The target is a HicB-like antitoxin domain-containing protein from Cytophagales.

Target sequence: MHEMKSRNYKVHITKQEDGGYMANIPSLQHCFSFGETIEEAIEHVKEALEGVLMVMEEKGLPIPDDNDVIEASITISESSSKNRLSNLVSA

Starting antibody Fv (heavy chain H: and light chain L:, each numbered sequentially): VH: EVQLVESGGGLVQPDGSLRLSCAVSGYTIKNSLFQNWIRQAPGKGLEWVASVLNDDYSSYNPSVKGRITISRDDSKNTFYLQMNSLRAEDTAVYYCARTRLGKGALFMAVWGQGTLVTVSS VL: DIQLTQSPSSLSASVGDRVTITCRASQSLALFVNSSLNWYQQKPGKAPKLLIYAASNLQSGVPSRFSGSGSGTDFTLTISSLQPEDFATYYCQQNNNYSSTFGQGTKVEIK

All structures and outcomes here are computed, with a prediction model's score standing in for experiment.

## Mutant 1

Problem: H:Thr28, in CDR-H1, rests against target Glu17. What does swapping H:Thr28 to Arg do?

Solution: The modelled interaction is about the same, so the starting design stays. Arginine still touches Glu17, and a new salt bridge between H:Arg98 and target Asp18 brings no net gain.

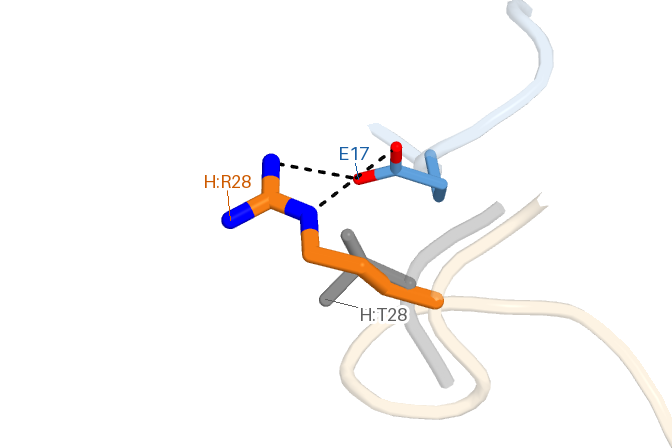
H:Thr28 to Arg beside target Glu17, with the old side chain gray, the new one orange and the target blue. Dashes in these pictures mark polar contacts in a single prediction; the text counts only contacts that most of the models share.

## Mutant 2

Problem: H:Lys103, in CDR-H3, hydrogen-bonds through its backbone to target Glu36. How does H:Lys103 to Leu fare?

Solution: It is level by the score and is not kept. H:Thr28 loses contact with target Glu17, but the backbone bond survives, suggesting that lysine's charge matters little here.

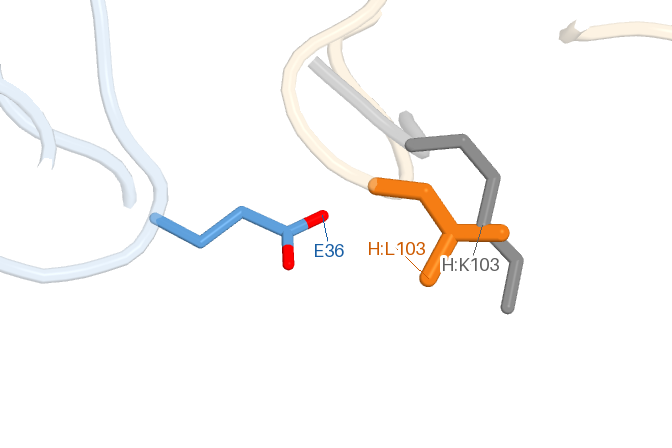
H:Lys103 to Leu beside target Glu36.

## Mutant 3

Problem: H:Thr28 touches target Glu17, and H:Leu101 covers target Phe34, Gly35 and Glu36. L:Asn97 lies against target Phe32 and Phe34, bonding to the former's backbone. What follows from H:Thr28 to His, H:Leu101 to Thr and L:Asn97 to Leu together?

Solution: The modelled interaction gets weaker, and the swaps are dropped. The complex cannot be placed reliably. Leucine lacks asparagine's hydrogen-bonding amide and threonine offers less nonpolar surface, but no swap can be singled out.

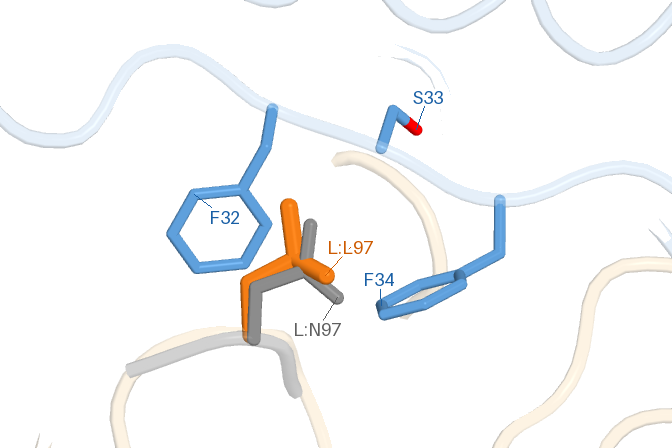
L:Asn97 to Leu beside target Phe32, Ser33 and Phe34.

## Mutant 4

Problem: H:Arg100, in CDR-H3, forms a salt bridge with target Asp18. What happens with H:Arg100 to Asp?

Solution: This mutant is inferior by the score and is discarded. Its contacts are uncertain, but the swap probably turns attraction into repulsion beside an acidic target loop.

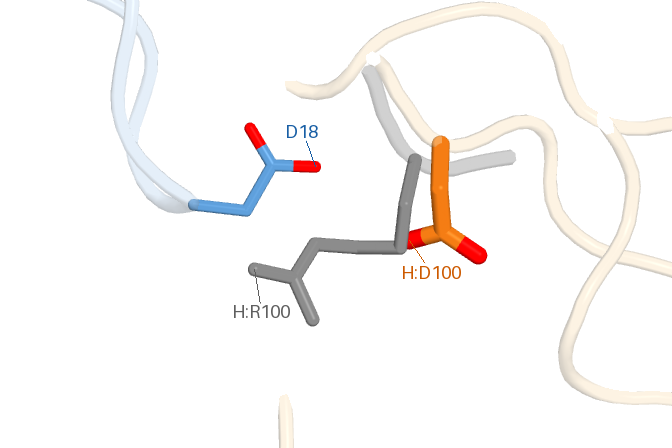
H:Arg100 to Asp beside target Asp18.

## Mutant 5

Problem: H:Thr28 leans on target Glu17. Does H:Thr28 to Asn change anything?

Solution: The modelled interaction holds steady, and threonine stays. Asparagine only grazes Glu17, so this side-chain contact appears to contribute little.

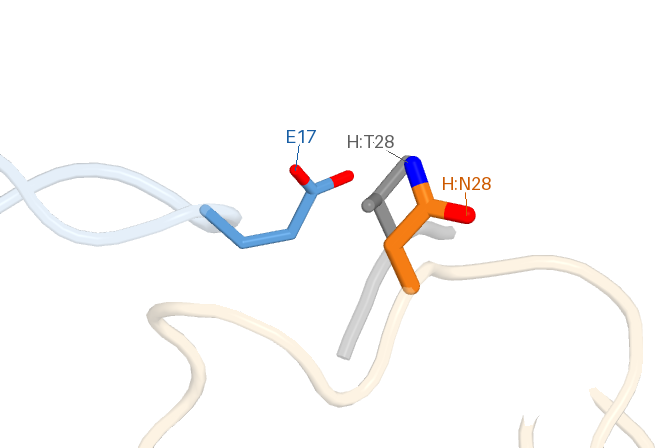
H:Thr28 to Asn beside target Glu17.

## Mutant 6

Problem: H:Asn31 bonds backbone to backbone with target Glu17, H:Phe34 meets target Phe32 and Phe34, and H:Asn54 brushes target Met22. How do H:Asn31 to Tyr, H:Phe34 to Val and H:Asn54 to Asp fare together?

Solution: The combination is inferior by the score and is set aside. No dependable structure emerges. Lost aromatic packing at H:Phe34 is plausible, though either other swap could contribute.

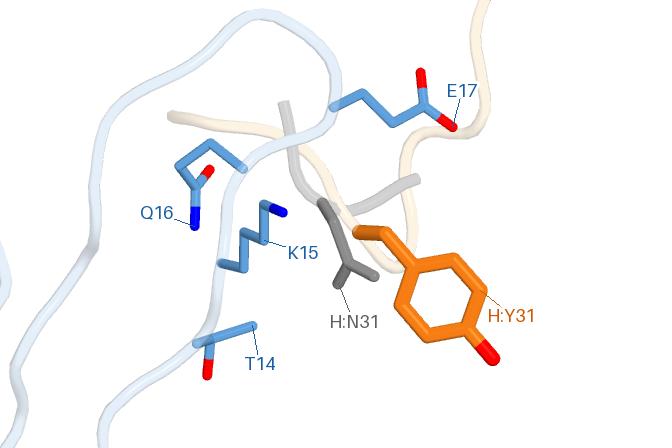
H:Asn31 to Tyr beside target Thr14, Lys15, Gln16 and Glu17.

## Mutant 7

Problem: H:Tyr57, in CDR-H2, lies against target His30 and Phe32. What does H:Tyr57 to Val do?

Solution: The modelled interaction gets weaker, so tyrosine remains. The new arrangement is unresolved, but valine is probably too short to reach both target rings.

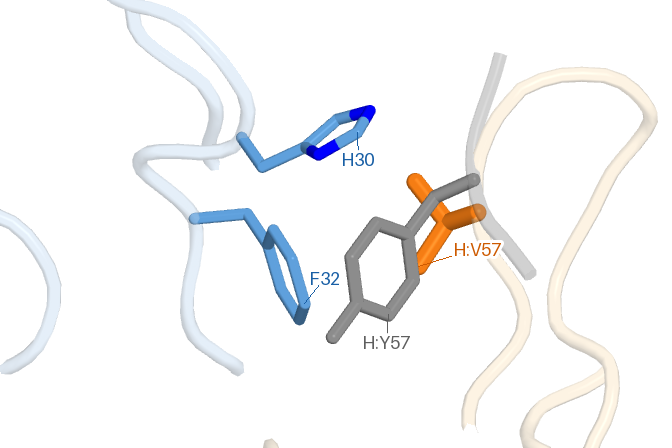
H:Tyr57 to Val beside target His30 and Phe32.

## Mutant 8

Problem: L:Asn95, in CDR-L3, makes no consistent target contact. What comes of L:Asn95 to Gly?

Solution: The result is comparable by the score, and the swap is not adopted. Glycine makes no consistent contact either. Packing of H:Thr28 against target Glu17 and L:Tyr98 against target Phe32 disappears without evident cost.

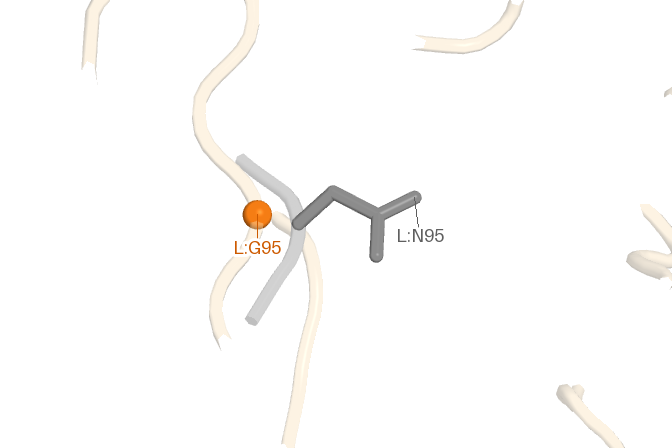
L:Asn95 to Gly, with no target residue near enough to draw.

## Mutant 9

Problem: L:Asn34, in CDR-L1, hydrogen-bonds to target Ser33 and the backbone of target Phe34, which it also rests against. How does L:Asn34 to Met fare?

Solution: The modelled interaction gets stronger, making this the best design so far. Methionine gives up those bonds but spans target Phe34 and His44, while L:Asn97 picks up a bond to Ser33. A flexible nonpolar side chain seems to suit this space between strand and helix.

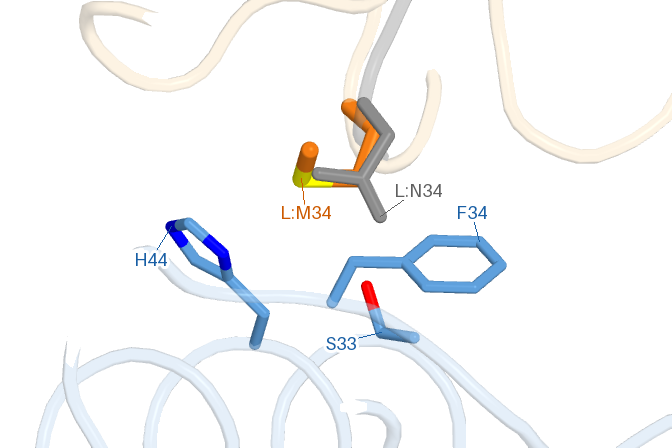
L:Asn34 to Met beside target Ser33, Phe34 and His44.

## Mutant 10

Problem: H:Leu33 now touches target Gln16 and Phe34, H:Gly102 skims target Glu36, and L:Val33 meets target Glu47 and Ala48. What follows from H:Leu33 to His, H:Gly102 to Tyr and L:Val33 to Ala?

Solution: The trio is far inferior to mutant 9 by the score and is dropped. With no trustworthy structure, crowding by tyrosine and lost helix packing by alanine remain only possibilities.

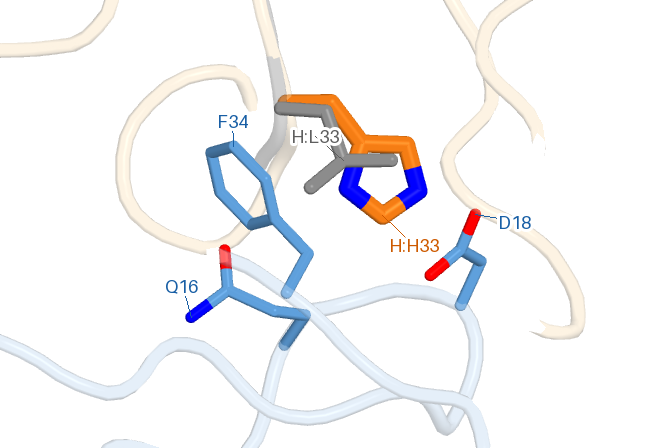
H:Leu33 to His, overlaid on the earlier design's pose, beside target Gln16, Asp18 and Phe34.

## Mutant 11

Problem: H:Asn31 shares a backbone hydrogen bond with target Glu17. What does H:Asn31 to Leu do?

Solution: The modelled interaction gets weaker, and asparagine stays. Leucine keeps the bond and adds packing against Glu17, which also gains a bond from H:Thr28's backbone. These contacts do not explain the decline.

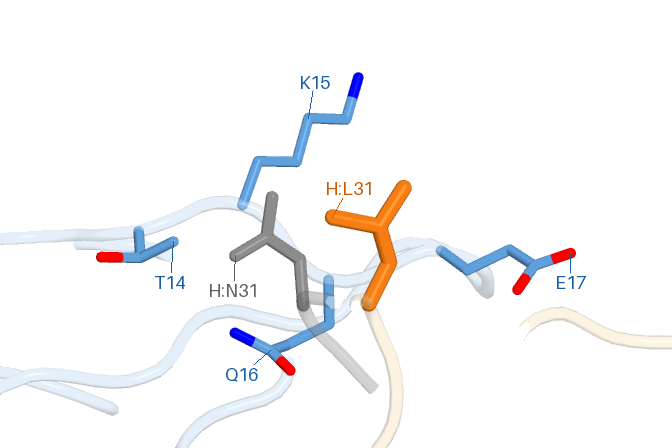
H:Asn31 to Leu beside target Thr14, Lys15, Gln16 and Glu17.

## Mutant 12

Problem: H:Ser32, in CDR-H1, lightly touches target Gln16 and Glu17. What happens with H:Ser32 to Tyr?

Solution: A much weaker modelled interaction leaves serine in place. The mutant's position on the target is uncertain, but a large ring may not fit so close to these residues.

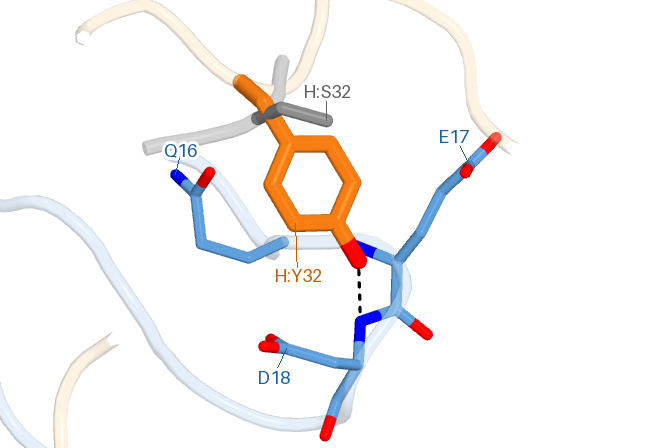
H:Ser32 to Tyr beside target Gln16, Glu17 and Asp18.

## Mutant 13

Problem: H:Tyr27 grazes target Glu17, H:Phe34 contacts target Phe32 and Phe34, and L:Val33 contacts target Glu47 and Ala48. How do H:Tyr27 to Phe, H:Phe34 to Glu and L:Val33 to Ser fare together?

Solution: Far inferior by the score, they are discarded. No reliable complex is predicted. Placing a charge against the target's phenylalanines is probably costly, but that swap is not tested alone.

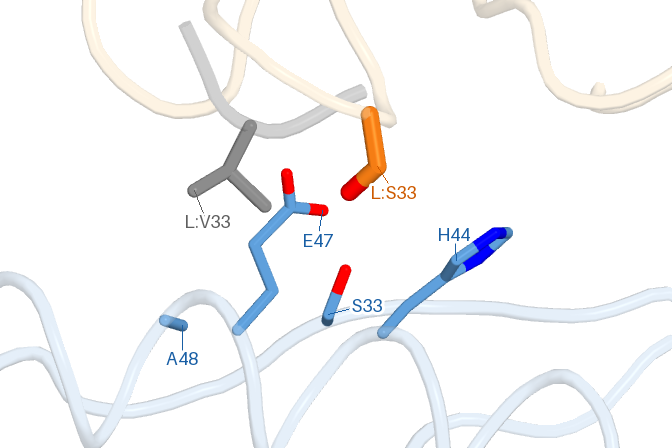
L:Val33 to Ser, overlaid on the earlier design's pose, beside target Ser33, His44, Glu47 and Ala48.

## Mutant 14

Problem: H:Tyr27, in CDR-H1, only just reaches target Glu17. What comes of H:Tyr27 to Lys?

Solution: This mutant is superior by the score and becomes the best design so far. Lysine lies along Glu17, bonds to its backbone and forms a salt bridge with target Asp18. H:Thr28's backbone also bonds to Glu17, and H:Asn31 reaches target Thr14. Positive charge likely complements this acidic loop.

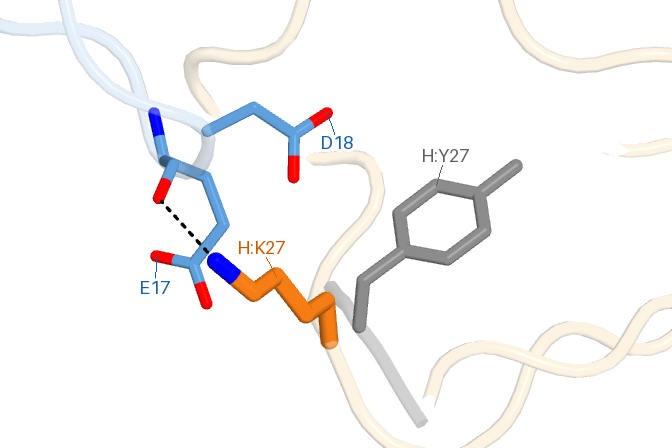
H:Tyr27 to Lys beside target Glu17 and Asp18.

## Mutant 15

Problem: H:Asn31 now touches target Thr14 as well as bonding to target Glu17. What does H:Asn31 to Trp do?

Solution: The modelled interaction gets much weaker, so mutant 14 stands. Tryptophan keeps both contacts, but H:Lys27 loses its bond to Glu17's backbone. Bulk may disturb the loop's fit, though the contacts hardly explain so large a drop.

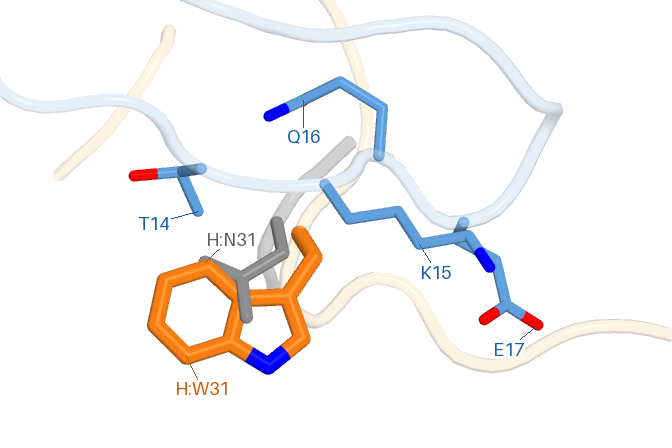
H:Asn31 to Trp beside target Thr14, Lys15, Gln16 and Glu17.

## Mutant 16

Problem: H:Leu33 sits against target Phe34. How does H:Leu33 to Asn fare?

Solution: It roughly ties by the score and is not carried forward. Asparagine touches the same residue, suggesting that this position need not be nonpolar.

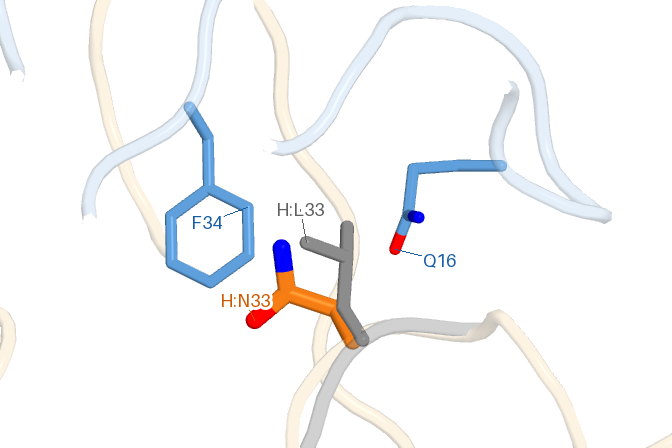
H:Leu33 to Asn beside target Gln16 and Phe34.

## Mutant 17

Problem: L:Asn97, in CDR-L3, hydrogen-bonds to target Ser33 and the backbone of target Phe32, and nestles against target Phe32 and Phe34. What happens with L:Asn97 to Ser?

Solution: The modelled interaction gets weaker, and asparagine is retained. Serine only skims these residues and is probably too short to bond. H:Lys27 also loses its bond to target Glu17, H:Leu101 its contact with target Phe34, and L:Val33 its contact with target Ala48.

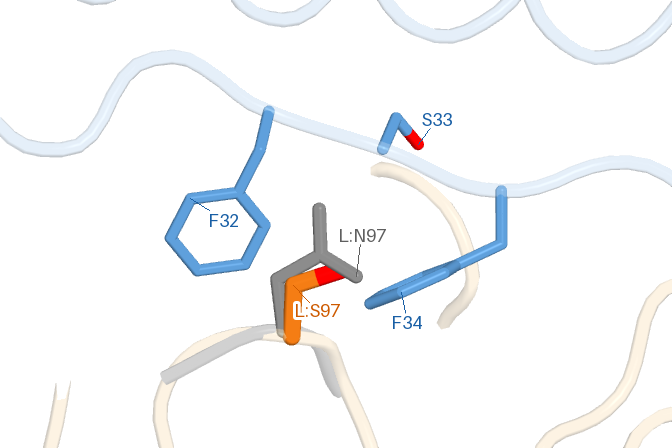
L:Asn97 to Ser beside target Phe32, Ser33 and Phe34.

## Mutant 18

Problem: H:Leu33 touches target Phe34, H:Lys103's backbone bonds to target Glu36, and H:Gly104 brushes target Glu36 and Glu40. What follows from H:Leu33 to Asn, H:Lys103 to Gly and H:Gly104 to Arg?

Solution: The combination is superior to mutant 14 by the score and is kept. H:Asn33 and H:Gly103 preserve the old contacts, and H:Thr28 regains packing against target Glu17. H:Arg104 rests against and hydrogen-bonds to target His44 and forms a salt bridge with target Glu47. This reach to the helix may explain the gain, but no mutant isolates it.

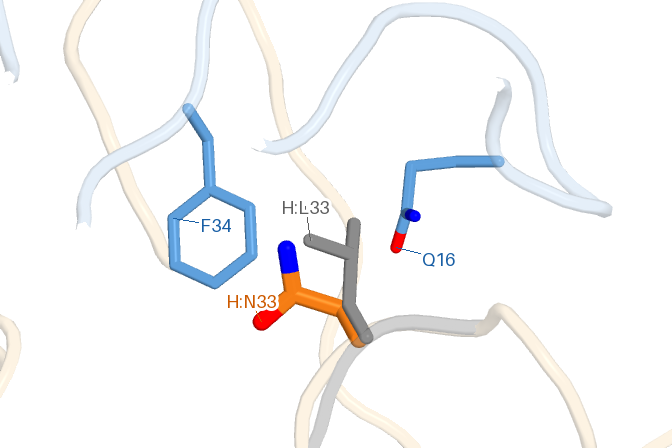
H:Leu33 to Asn beside target Gln16 and Phe34.

## What this target wants

Mutant 18 is the best overall, far superior to the start by the score, with a moderately confident predicted interface. It carries L:Asn34 to Met, H:Tyr27 to Lys, H:Leu33 to Asn, H:Lys103 to Gly and H:Gly104 to Arg.

Final sequence: VH: EVQLVESGGGLVQPDGSLRLSCAVSGKTIKNSNFQNWIRQAPGKGLEWVASVLNDDYSSYNPSVKGRITISRDDSKNTFYLQMNSLRAEDTAVYYCARTRLGGRALFMAVWGQGTLVTVSS VL: DIQLTQSPSSLSASVGDRVTITCRASQSLALFVMSSLNWYQQKPGKAPKLLIYAASNLQSGVPSRFSGSGSGTDFTLTISSLQPEDFATYYCQQNNNYSSTFGQGTKVEIK

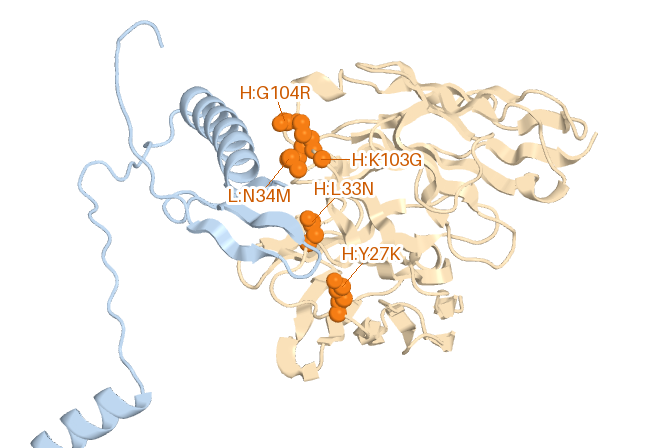
The final complex, with the target pale blue, the binder pale orange and side chains that differ from the start as orange spheres.

The predictions favor aromatic and nonpolar cover for the target strand bearing Phe32 and Phe34. Single swaps support H:Tyr57 and L:Met34, while H:Phe34, H:Leu53, H:Leu101 and H:Leu106 complete the modelled patch. Within it, L:Asn97 supplies an amide that reaches the target's backbone.

They also favor positive side chains around that patch: H:Lys27, H:Arg98 and H:Arg100 near target Glu17 and Asp18 and, less certainly, H:Arg104 near target Glu47. The exact pairings shift, and H:Arg98 holds the salt bridge to Asp18 in the final model.

Positions H:28, H:33, H:103 and L:95 tolerate the single swaps tried. The predictions disfavor negative charge at H:100, shortening H:Tyr57 or L:Asn97, and replacing the small polar H:Asn31 or H:Ser32 with larger, more hydrophobic side chains.